The target is a DUF1844 domain-containing protein from Nitrospirota: MAESDAAHQAPAFPVTFSSFVISLGSSSLMLMGEKLDPQQQAVPVNLPQAKEIIDLLSVLEEKTKGNLTSEEQTVLRDMLYALRMKYVSLSSGK

The starting design is a 76-residue minibinder: DEIDEELWSKLSPDEKRFITNLLAMEVVAKIAGSLSVETFKKILEEYSPYLSPAAKELAERTLEKFKEVKARFAAQ

The binder's second helix lies across target helices bearing I22, S23, S26 and D78 to M85. One target loop offers F13 and P14, and another runs from E34 to Q39. All structures and outcomes here are computed, and none has been measured in the lab.

N21S with T39H weakens predicted binding relative to the start, our first running best. Binder N21 hydrogen-bonds to target S23 and S26, while the shorter serine only rests against target I22. Histidine merely grazes target E71, where threonine packed. The lost bonds are a plausible cause, though either edit could contribute.

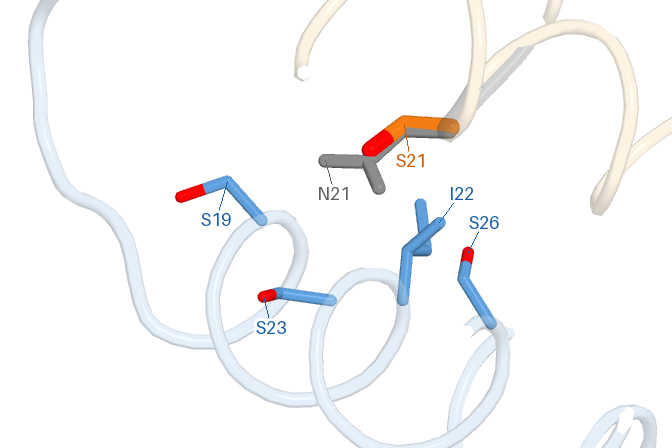
N21S beside target I22, S23 and S26, with the old side chain gray, the new one orange and target residues blue. Throughout, dashed lines are the polar contacts of just the one model drawn; only those that persist from model to model count as bonds in the text.

T20Y with V27H looks like a large downgrade in the model. Tyrosine trades threonine's hydrogen bond to the target's L36 backbone for one to D37, and histidine keeps valine's contacts with target L29 and E34. The contacts don't explain the drop, though the larger rings may fit poorly.

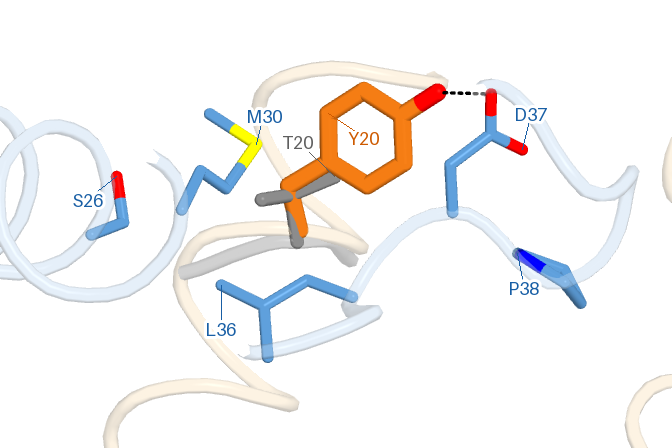
T20Y near target M30, L36 and D37.

The T20I and L23R design is expected to bind more tightly than the running best. Isoleucine gives up the bond to target L36 but extends its packing to M30 and D37. Arginine still lies against target L36, as leucine did, and adds hydrogen bonds to the K35 and L36 backbone, whose carbonyls are natural partners for it. Both edits carry forward.

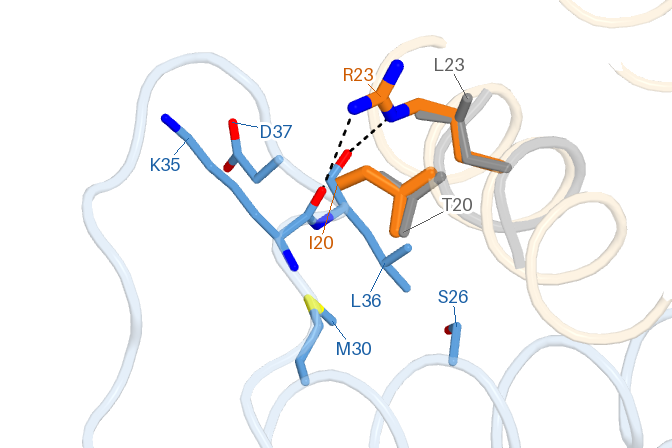
T20I and L23R with target M30, K35, L36 and D37.

N21D and Y50F, applied to this binder, yield about the same predicted binding and are not kept. Aspartate loses the hydrogen bond to target S23 but retains the one to S26, which may matter more. Phenylalanine leaves target A12 yet still covers F13 and P14, suggesting that the tyrosine hydroxyl is dispensable.

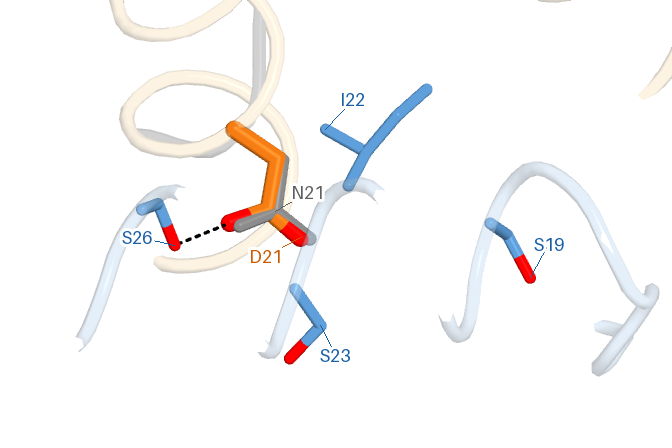
N21D beside target I22, S23 and S26.

Swapped into the running best, I3L and S12T hardly alter modelled binding, and neither stays. Leucine loses isoleucine's contact with target P38, while binder position 12 has no lasting partner before or after. Binder R23 also loses its bond to target K35, apparently at little cost.

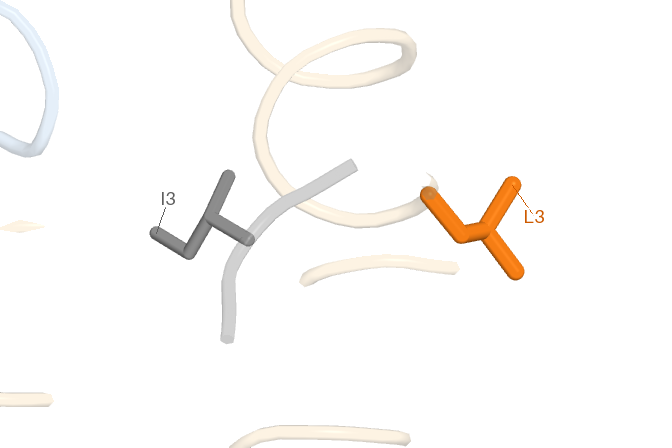
I3L, with the old binder laid onto the new pose and no target residue close enough to draw.

With Y47A and Y50E, the binder is predicted to underperform the running best. Binder Y47 covers target F13 and P14 and hydrogen-bonds to S19 and the P14 backbone; alanine keeps only the F13 contact. Glutamate just brushes the loop that binder Y50 covered. Removing both rings probably leaves this greasy patch underused.

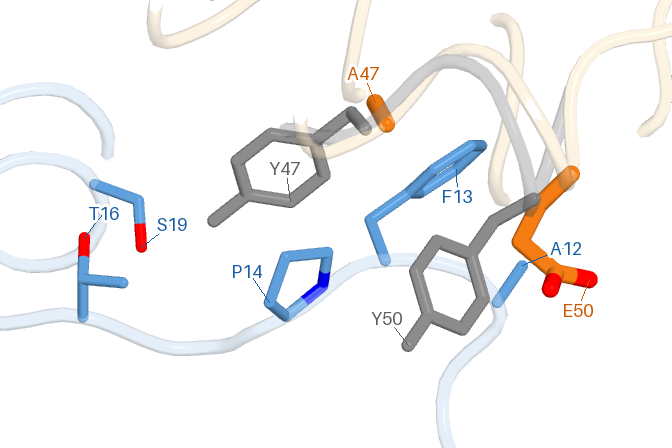
Y47A and Y50E near target A12, F13, P14 and S19.

N21V with Y47L sharply weakens computed binding. Valine touches target I22 and S23 but cannot replace asparagine's hydrogen bonds. Leucine reaches only target P14 and loses both of tyrosine's bonds. Nonpolar packing seems a poor substitute where the target offers serine hydroxyls.

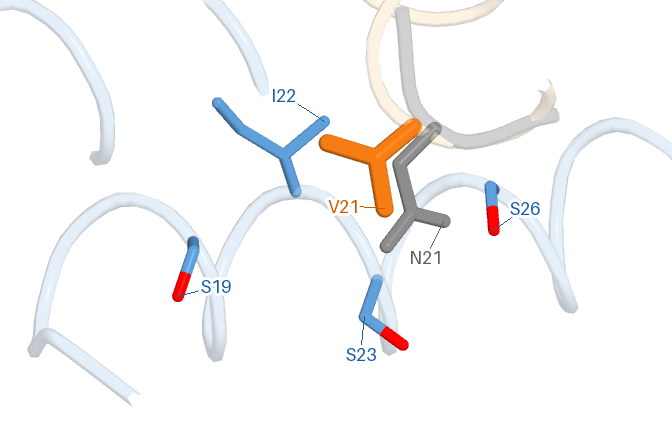
N21V beside target I22, S23 and S26.

Checked in silico, E15Y with I20Y looks like a major downgrade. Binder Y15 packs against target F13, which glutamate only skimmed, while Y20 keeps target M30 and L36 but loses D37. Elsewhere, binder D14 loses target F13. Both designs with tyrosine at 20 fare badly, hinting that it is too bulky, although neither isolates it.

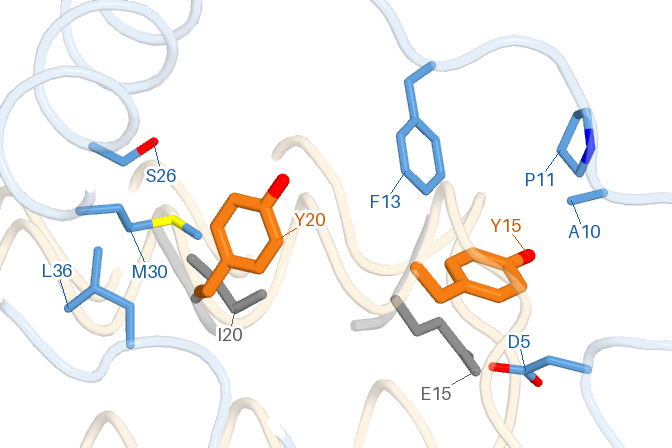
I20Y and E15Y with target F13, S26, M30 and L36.

The M25R and K42R design is expected to bind far less tightly than the running best. Binder position 42 keeps its salt bridge to target E71, and position 25 still meets target I22, now placing a charge against a hydrocarbon side chain. That mismatch is the likelier problem. Hydrogen bonds from binder L35 to target D78 and from binder Y47 to target S19 also vanish.

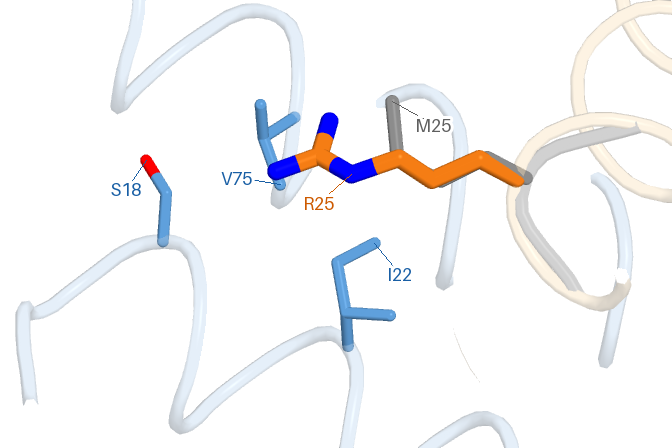
M25R near target S18, I22 and V75.

E15Q and L51Y yield a much looser binder in the model. Glutamine makes firmer contact with target F13 than glutamate did, but tyrosine loses leucine's hold on that same ring. The binder's loop may lack room to seat an aromatic side chain.

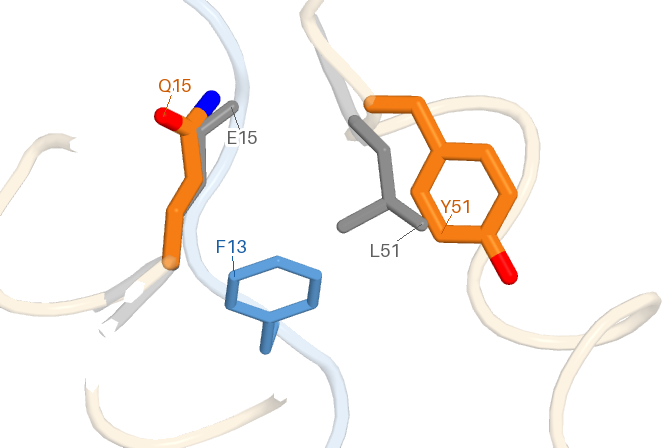
E15Q and L51Y around target F13.

Swapping in I31V and K42R leaves predicted binding about level, so the running best stands. Valine keeps target A82 while letting go of Y81 and M85, and arginine preserves the salt bridge to target E71. Since K42R is tolerated here, M25R looks more responsible for the earlier drop.

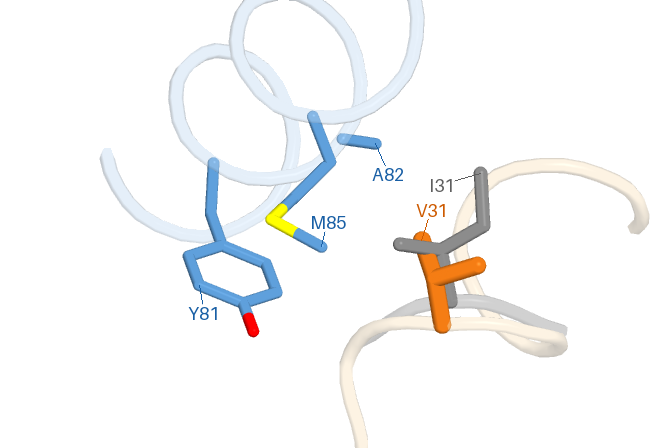
I31V beside target Y81, A82 and M85.

With K16R and R23I, the modelled binder performs like the running best, and neither edit is kept. Binder position 16 loses a faint contact with target Q39. Isoleucine stays against target L36 without arginine's hydrogen bonds, so those bonds may have contributed little to the earlier gain.

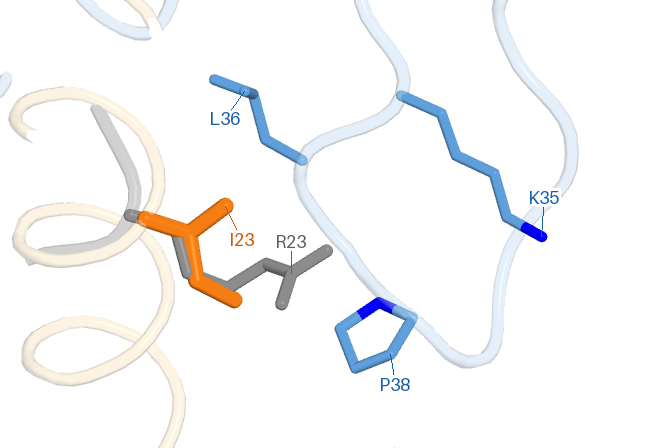
R23I near target K35, L36 and P38.

A32L with L51F greatly weakens predicted binding. Leucine adds target Y81 to alanine's contact with D78, and phenylalanine still meets target F13, but the backbone of binder L35 loses its bond to target D78. Extra bulk at either position could be responsible; both designs with a ring at 51 do poorly.

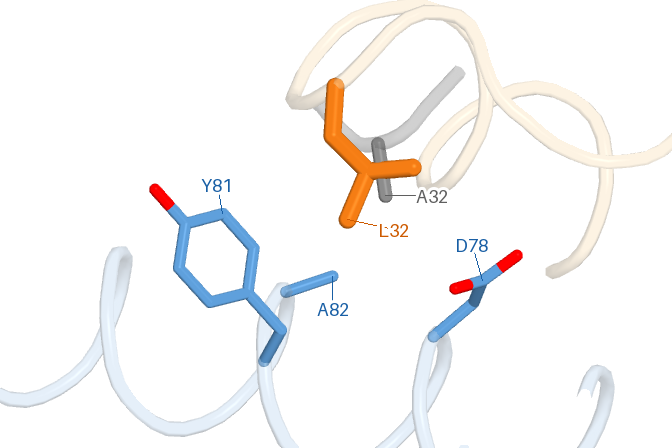
A32L beside target D78, Y81 and A82.

V28P with Y50E looks like a steep downgrade in the computation. Proline keeps valine's contacts with target M79 and A82 but loses D78, and glutamate abandons the target's F13 loop. Proline lacks the backbone hydrogen a helix needs, so it may also distort the binder's main contact helix.

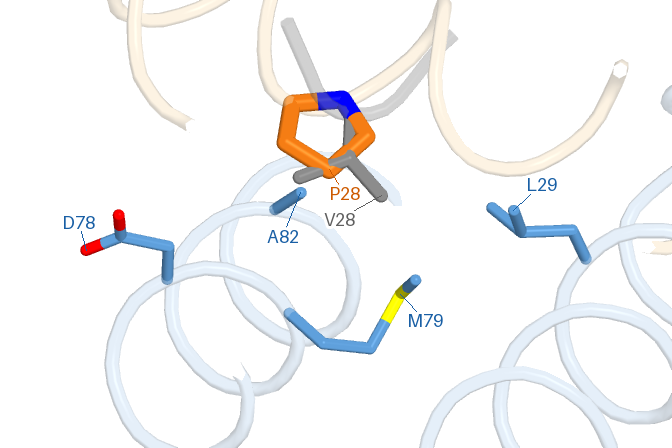
V28P among target L29, D78, M79 and A82.

The K16T and Y47Q design is predicted to bind less tightly than the running best. Threonine grazes target D37 instead of Q39. Glutamine retains contact with target F13 and the bond to P14's backbone, but loses the P14 packing and the S19 bond. Every replacement for binder Y47 has lost that bond, suggesting that the tyrosine's reach matters.

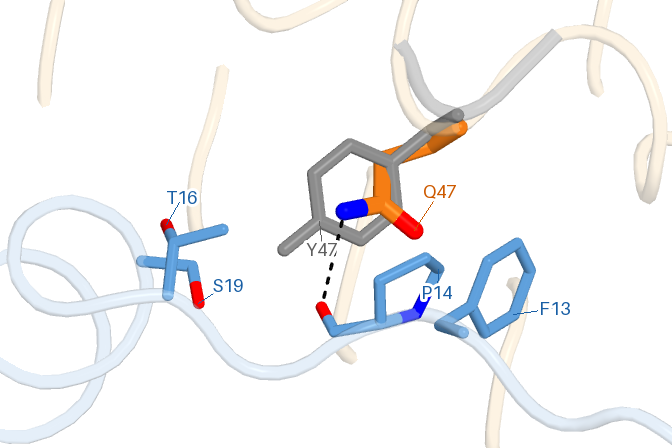
Y47Q near target F13, P14 and S19.

Swapped into the running best, W8F and A32S boost predicted binding, and both are kept. Phenylalanine gives up tryptophan's hydrogen bond to target Q39 but packs along D37, P38 and Q39. Serine meets target Y81 and A82 where alanine met D78. Elsewhere, binder K16 gains a hydrogen bond to target Q39, and binder S34 gains one to the target's D78 backbone. The interface may settle more comfortably, but the credit cannot be divided.

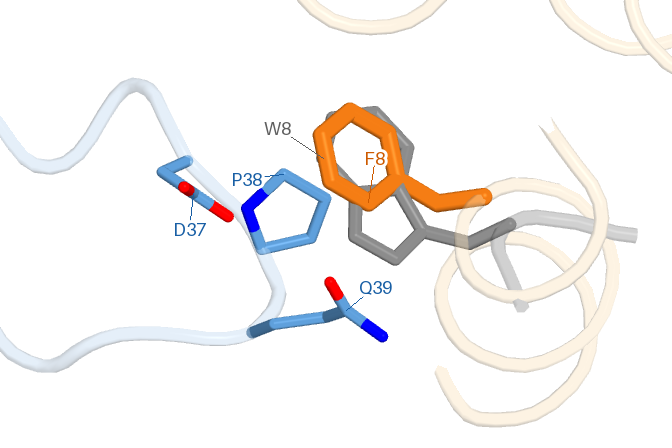
W8F beside target D37, P38 and Q39.

The best design overall carries W8F, T20I, L23R and A32S: DEIDEELFSKLSPDEKRFIINLRAMEVVAKISGSLSVETFKKILEEYSPYLSPAAKELAERTLEKFKEVKARFAAQ

It is predicted to bind far better than the start, with a confidently modelled interface.

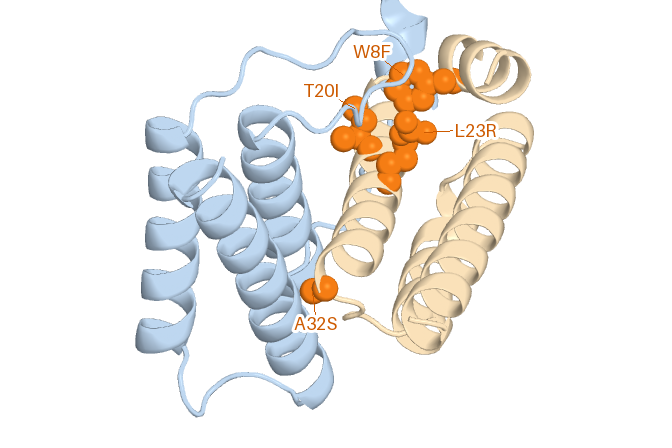
The final complex, with the target pale blue, the binder pale orange and side chains that differ from the start as orange spheres.

The predictions favor a binder that covers both target loops. Binder F8 and I20 lie along target L36 to Q39, helped by arginine or isoleucine at 23. Around target F13 and P14, the preferred binder residues are Y47, an aromatic ring at 50 and L51. Against the target's helices, the binder does best with a hydrogen-bond partner for target S26 at 21, nonpolar side chains at 25, 28 and 31, and a small residue at 32, with its L35 backbone bonded to target D78.

Because the edits come in pairs, the warnings are inferences. On the binder, the predictions disfavor tyrosine at 20, rings at 51, arginine at 25, proline at 28, bulk at 32, and replacements that cost position 21 its bond to target S26 or position 47 its bond to target S19.